# Engineering a nanobody against dihydroneopterin aldolase

The target was dihydroneopterin aldolase from Rhodospirillales.

Target sequence: MFAGIMPSDTAPYRILVRDLVVAASIGAYAHEHHARQRVRVNVTLDATVDPAQPEDSLRRVISYGDIVEGTRALAAGRHFNLAETLAEHIAALSLADPRAIRVTVRVEKLDVFPEAVVGVEIERRRVPA

Starting nanobody, numbered sequentially: QVQLQESGGGLVQAGESLRLSCAASGGTSGLKIMGWFRQAPGKEREFVASIVLKFGITYAMDFVKGRFTISRDNSKNTLYLQMNSLKPEDTAVYYCAAALEYVNVEPAEEWDYWGQGTQVTVSS

Folding the sequences together gives this model.
């Protein structure tokens, strides 16, 4: 029976970045290269804490501020033909810390259709070195 | 006031390599992006490559992709552009630039600080 040997006090926790709206240069069509679009980003990151760090310490957890800042840098900095490509870069950024386990990234283009929001969602796991 | 100083330009033969350097000084702690632009005679200044300083995220235009590599030496506060497989159409004055905000990198007007430029001439 495995339930009796599983650690109960080190369960993973989840980091959330909800509804982050950024201006991005995104899309494969020519008109999309000339204007920035609003993109909504959602990140859900499963991670473990660093148990060696003191209680209530920033070093104990992964910084959601760095995920927000890195997402803004990615979205602003270059053109992405595909929303999937931007999502992959956000996932890689989020999984850089060894404590990261798995990330779900959703990238939604808000300006493509007046009646609909379209986008992609990916899930990626950290690959051990 | 941030100051940027380029070096490493010169005359080379097609197919050869050069490495440009840009030393940044004067209150550089607020910089978020650094990059390289170039300007050929009679043409507008055009974006070449950038690096986001905090995260090391790099981006380069397709016309130099695979040939030019942007990098940074944090210990020396120096930006580099390694230029391999140079072509005569790479002949230009190369400018180092820096920005205080995360911006679209391609328009020159988005950048806050500029160096004086270094000439790169590639003979056929």
């Amino acid at each position: 029976m495995f339930a009796g040997i599983m650690p109960s006090d080190t369960a993973p926790y989840r980091i959330l970045v909800r509804d982050l709206v950024v201006a991005a240069s995104i899309g494969a069509y020519a008109h999309e290269h000339h204007a920035r679009q609003r993109v909504r980003v959602n990140v859900t990151l499963d991670a473990t804490v660093d148990p060696a760090q003191p209680e209530d310490s920033l070093r104990r957890v992964i910084s959601y501020g760095d995920i927000v800042e890195g997402t803004r840098a990615l979205a602003a900095g270059r053109h992405f033909n595909l929303a999937e490509t931007l999502a992959e870069h956000i996932a890689a950024l989020s999984l850089a810390d060894p404590r990261a386990i798995r990330v779900t990234v959703r990238v939604e283009k808000l300006d493509v259709f007046p009646e609909a929001v379209v986008g992609v969602e990916i899930e990626r796991r950290r690959v051990p070195a | 006031q941030v100051q940027l100083q380029e070096s490493g330009g010169g005359l080379v033969q097609a197919g050869e390599s050069l490495r440009l350097s840009c030393a940044a000084s004067g209150g550089t702690s607020g910089l978020k992006i650094m990059g390289w632009f170039r300007q050929a005679p009679g043409k507008e200044r055009e974006f070449v490559a950038s690096i986001v300083l905090k995260f090391g995220i790099t981006y380069a235009m397709d016309f130099v992709k695979g040939r030019f590599t942007i990098s940074r030496d944090n210990s020396k506060n120096t930006l580099y552009l390694q230029m391999n497989s140079l072509k005569p159409e790479d002949t230009a004055v190369y400018y180092c630039a820096a920005a205080l905000e995360y911006v679209n990198v391609e328009p020159a007007e988005e950048w806050d600080y500029w160096g004086q430029g270094t000439q790169v001439t590639v003979s056929s």

All structures and binding effects described here were computed, and none was measured.

## Candidate 1

Tyr59Ile/Val105Leu was predicted to impair binding severely relative to the starting nanobody, which remained the template. Tyr59 in CDR2 had rested against target Arg78, and Val105 in CDR3 against target Gly77. The variant could not be placed reliably on the target. Isoleucine lacks a flat ring to lay against arginine, and leucine needs more room than valine, so either change may have spoiled the fit.

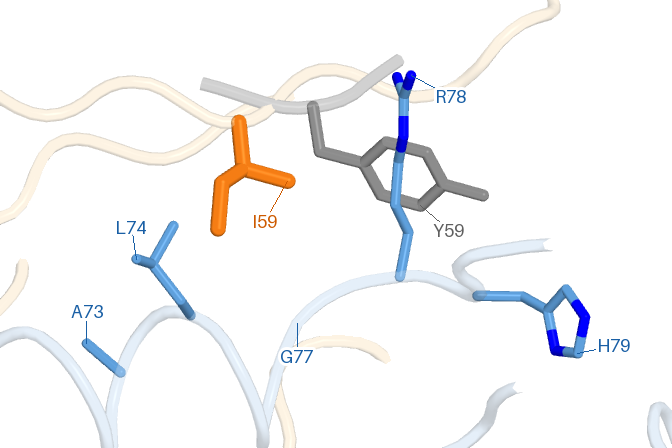
Tyr59Ile near target Gly77 and Arg78, with the old side chain gray, the new one orange and target residues blue. The close-ups each come from a single predicted structure, whose polar contacts are dashed; a bond that most other predictions lack is treated as absent in the text.

## Candidate 2

Lys54Asn/Phe55Tyr/Tyr59Phe was expected to reduce affinity sharply. In the template's CDR2, Lys54 formed salt bridges with target Asp66 and Glu69, while Phe55 lay against both acids, Gly70 and Leu93. No dependable complex emerged. Asparagine lacks lysine's charge, and a hydroxyl at position 55 may have been hard to bury. Position 59 kept its ring but lost its hydroxyl.

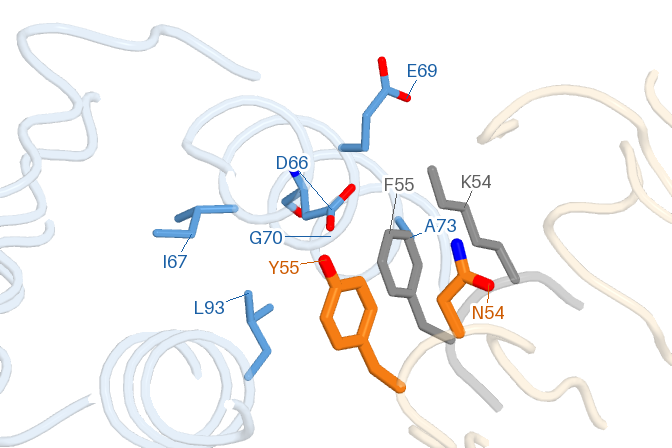
Phe55Tyr and Lys54Asn beside target Asp66, Glu69, Gly70 and Leu93.

## Candidate 3

For Phe55Asn/Val105Thr, the predicted effect was strongly negative, and the binding mode was uncertain. Phe55 and Val105 had covered target Gly70 and Gly77, respectively. Glycine lets a nonpolar partner approach the backbone closely, and the more polar replacements probably suited these surfaces less well.

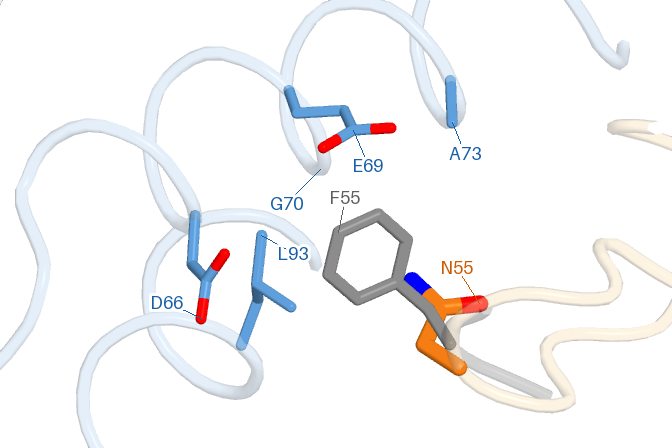
Phe55Asn overlaid on the template's pose, near target Gly70 and Leu93.

## Candidate 4

Tyr59Val/Val105Lys was predicted to impair binding greatly. The new contacts could not be established, but valine may have been too short to replace the ring against target Arg78. Lysine also put a positive charge at the position that had met target Gly77, next to that arginine.

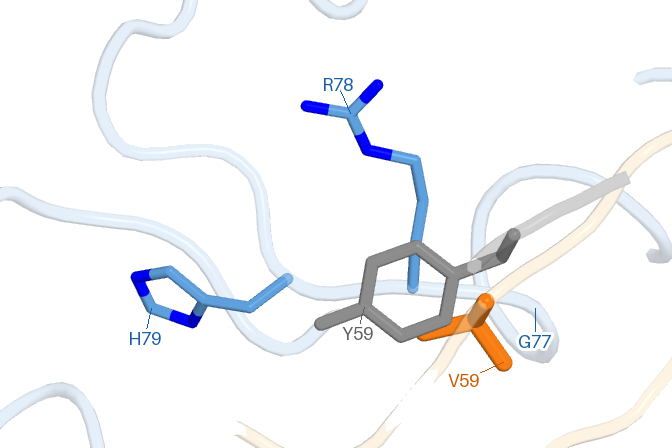
Tyr59Val with target Gly77, Arg78 and His79.

## Candidate 5

Lys54Arg/Asn104Tyr was expected to reduce affinity substantially. Arg54 kept the salt bridge to target Asp66 but lost Glu69. In CDR3, Asn104 had made a backbone-to-backbone hydrogen bond with target Ala76, whereas Tyr104 lay against target Ser25. Nanobody Lys32 also came close to target Arg72, pairing like charges. These shifts suggested a disturbed fit, even though position 54 stayed positive.

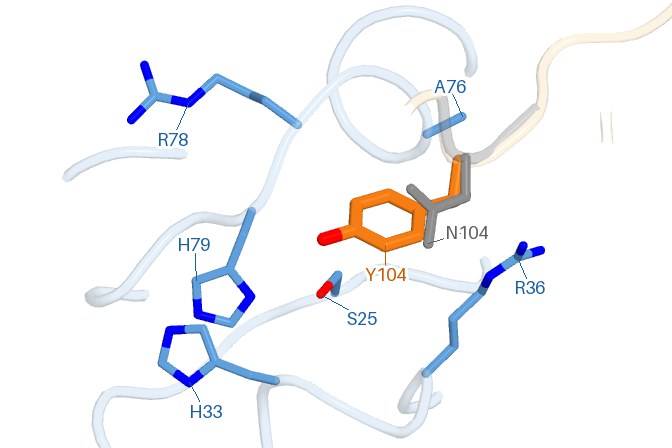
Asn104Tyr among target Ser25, Arg36, Ala76 and Arg78.

## Candidate 6

Tyr59Phe/Tyr102Phe/Val103Asn had a strongly negative predicted effect and gave no trustworthy complex. Tyr102 in CDR3 had contacted target Glu69 and Ala73 and hydrogen-bonded to the glutamate, so losing its hydroxyl was a plausible cost. The changes at Tyr59, beside target Arg78, and Val103, which only grazed target Ala76 and Gly77, could also have contributed.

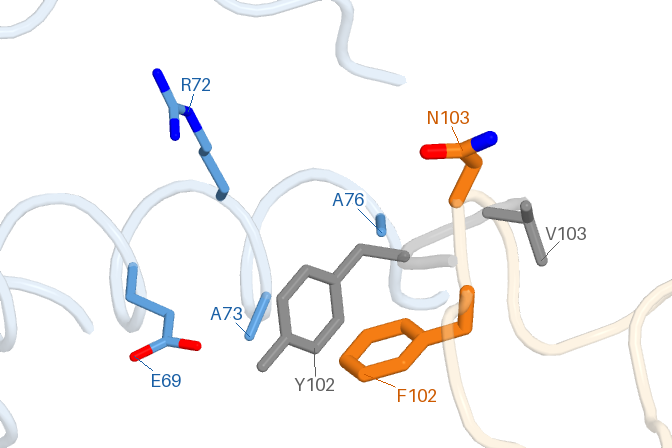
Tyr102Phe and Val103Asn near target Glu69, Ala73 and Ala76.

## Candidate 7

With Lys54Tyr/Tyr102Val/Val103Thr, binding was predicted to be severely impaired. The nanobody's placement was unresolved. Both polar partners of target Glu69, the charged Lys54 and the hydrogen-bonding Tyr102, had been replaced, which offered a likely explanation without excluding a role for Thr103.

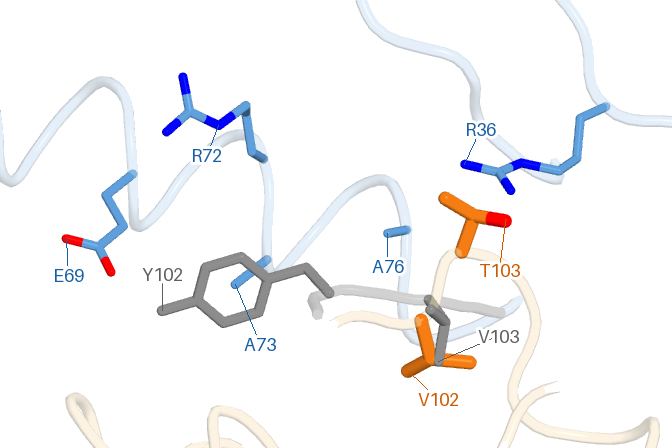
Tyr102Val and Val103Thr overlaid on the template's pose, near target Glu69, Ala73 and Ala76.

## Candidate 8

Leu100Ser/Val103Ile was expected to enhance affinity, and this candidate became the template. Both changes lay in CDR3. Position 100 had no stable target contact before or after, and Ile103 brushed target Ala76 and Gly77 as lightly as valine had. The contacts did not explain the gain.

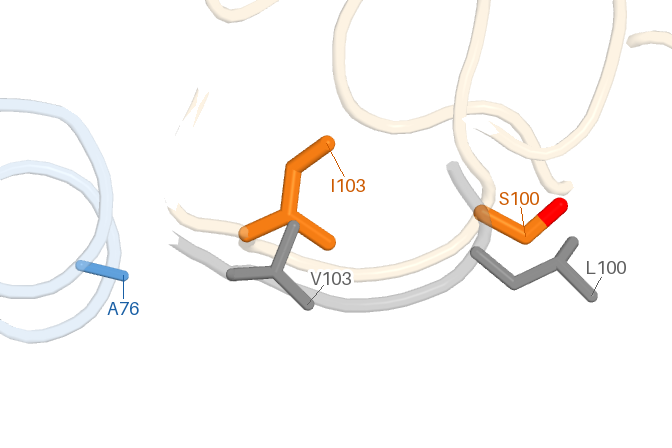
Val103Ile and Leu100Ser with target Ala76.

## Candidate 9

The predicted effect of Val52Asp/Ile103Gln was strongly negative against the new template. Val52 in CDR2 had touched target Ala73, while Ile103 sat at the rim of the interface. No reliable arrangement was found, but burying aspartate's charge against an alanine methyl group would probably be costly. Glutamine's share could not be separated.

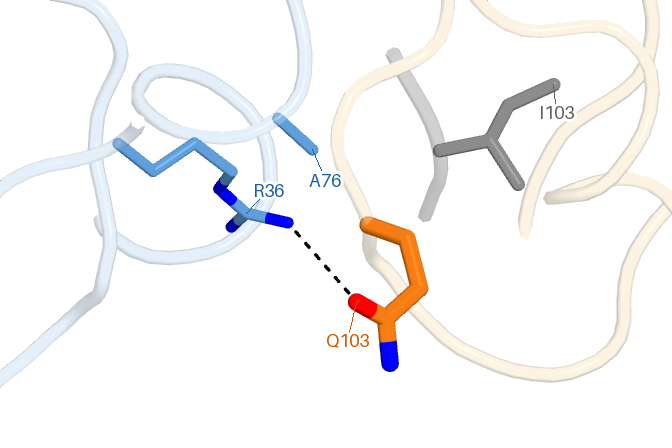
Ile103Gln near target Arg36 and Ala76.

## Candidate 10

Lys54Tyr/Ile103Tyr was expected to reduce affinity greatly, and the bound geometry was uncertain. Tyrosine could not reproduce the salt bridges from Lys54 to target Asp66 and Glu69. A bulky ring at position 103 may also have fitted poorly near target Ala76.

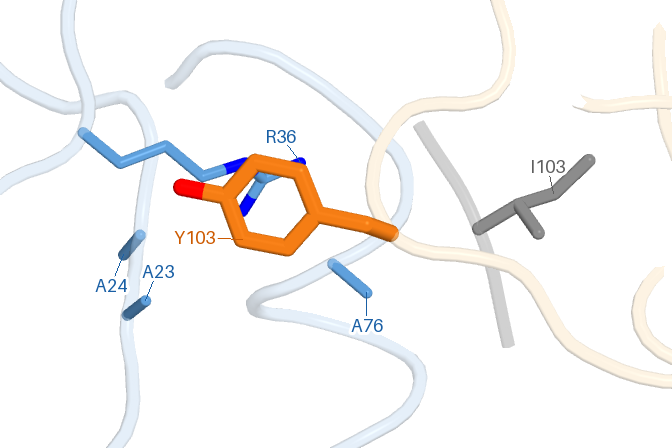
Ile103Tyr overlaid on the template's pose, near target Ala23, Ala24, Arg36 and Ala76.

## Candidate 11

Phe55Lys/Tyr102Ile was predicted to impair binding severely. The two rings had covered the target helix, Phe55 around Gly70 and Tyr102 around Glu69 and Ala73. The variant had no well-defined position on the target. Any attraction between Lys55 and the nearby acids apparently failed to offset the loss of both rings and the Tyr102 hydrogen bond.

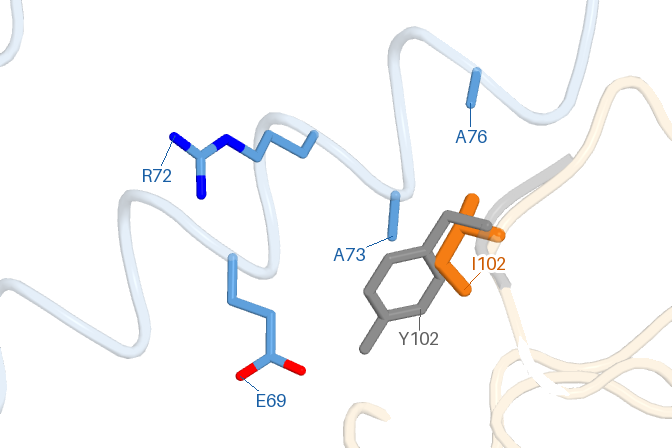
Tyr102Ile overlaid on the template's pose, beside target Glu69, Arg72 and Ala73.

## Candidate 12

Gly30Ser/Leu31Ile/Trp111Tyr was predicted to improve binding, and all three changes entered the template. Positions 30 and 31 in CDR1 and 111 in CDR3 made no persistent target contact in either form. Elsewhere, Tyr59 gained contact with target Gly77 and Glu106 formed a salt bridge with target Arg78, while Val52 lost contact with target Ala73. The benefit may have come indirectly, from an adjustment of the loops.

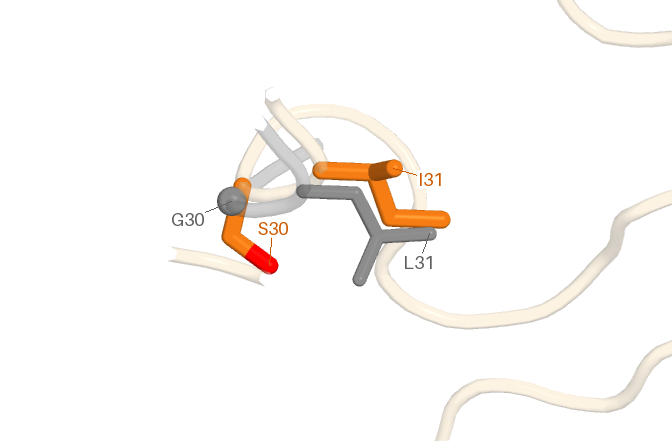
Gly30Ser and Leu31Ile, with no target residue near enough to be drawn.

## Candidate 13

For Lys54Arg/Phe55Leu/Ile57Thr, a large reduction in affinity was expected. These CDR2 positions had engaged the target's acidic pair, its Gly70 and Leu93 surface, and its Leu74, respectively. No convincing complex was obtained. Arginine preserved charge and leucine preserved hydrophobicity, but neither preserved shape, and threonine was probably a poorer partner for Leu74.

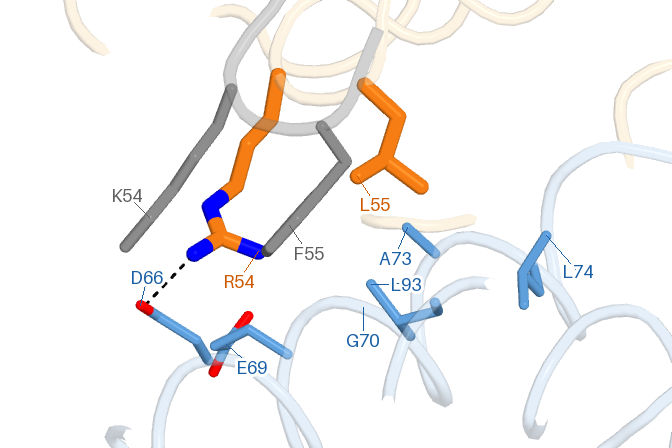
Phe55Leu and Lys54Arg beside target Asp66, Glu69, Gly70 and Leu93.

## Candidate 14

Ile33Val/Glu106Gln had a positive predicted effect and was carried into the template. Position 33 in CDR1 made no lasting target contact with either side chain. In CDR3, Gln106 gave up the salt bridge to target Arg78 without a stable replacement. That bridge thus appeared dispensable here, although the contacts left the improvement unexplained.

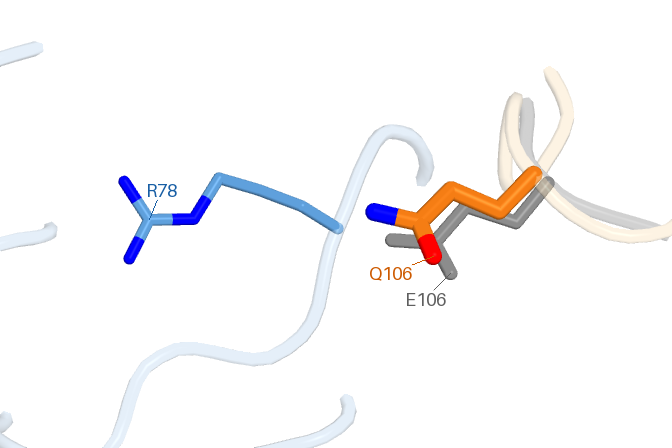
Glu106Gln with target Arg78.

## Candidate 15

Lys54Tyr/Ile57Leu/Asn104Ile was predicted to impair binding greatly, so the template was retained. The variant's contacts were indeterminate. It lacked the charge facing target Asp66 and Glu69 and had different branching at the position that met target Leu74. Because Asn104 had bonded to target Ala76 through its backbone, any harm from isoleucine may have involved loop shape.

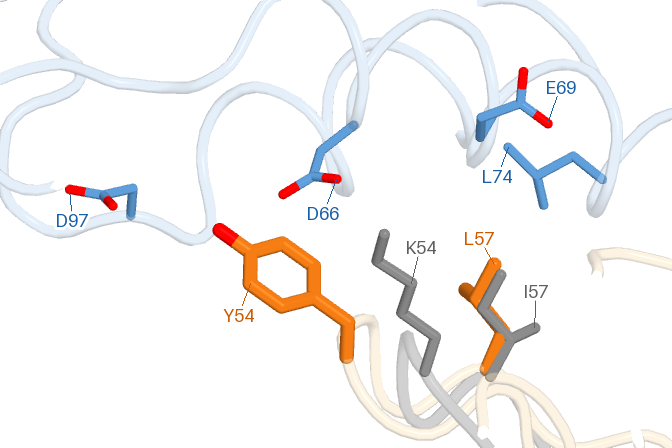
Lys54Tyr and Ile57Leu near target Asp66, Glu69 and Leu74.

## The final design and the target's preferences

Candidate 14 was the best design, carrying Gly30Ser/Leu31Ile/Ile33Val/Leu100Ser/Val103Ile/Glu106Gln/Trp111Tyr. It was predicted to bind far better than the starting nanobody, with a confidently modelled interface.

Final sequence: QVQLQESGGGLVQAGESLRLSCAASGGTSSIKVMGWFRQAPGKEREFVASIVLKFGITYAMDFVKGRFTISRDNSKNTLYLQMNSLKPEDTAVYYCAAASEYINVQPAEEYDYWGQGTQVTVSS

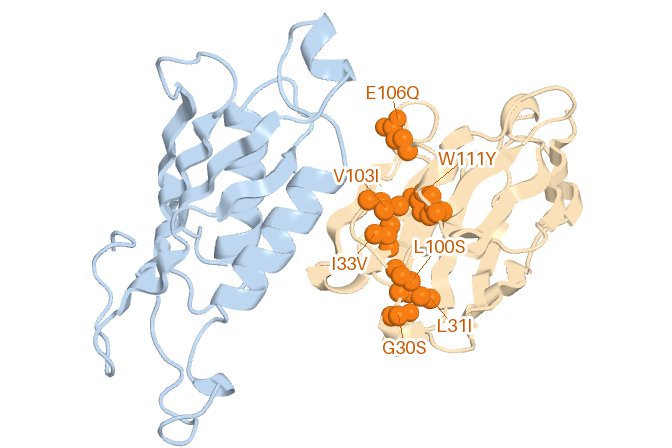
The final complex, with the target pale blue, the nanobody pale orange and side chains that differ from the start as orange spheres.

In CDR2, the predictions favored lysine at 54 for target Asp66 and Glu69, phenylalanine at 55 over Gly70 and Leu93, nonpolar isoleucine at 57 against Leu74, and tyrosine at 59 against Gly77 and Arg78. In CDR3, they favored a hydrogen-bonding tyrosine at 102 for target Glu69, and a loop presenting the backbones of Asn104 and Val105 to those of target Ala76 and Gly77.

Every candidate that altered these positions fared much worse, although no change was tested alone. The predictions argued against removing their charge, rings or hydroxyls, or making their nonpolar side chains polar. They favored keeping this core intact and making mostly conservative changes at loop positions with little or no target contact, or at position 106, whose salt bridge appeared unnecessary.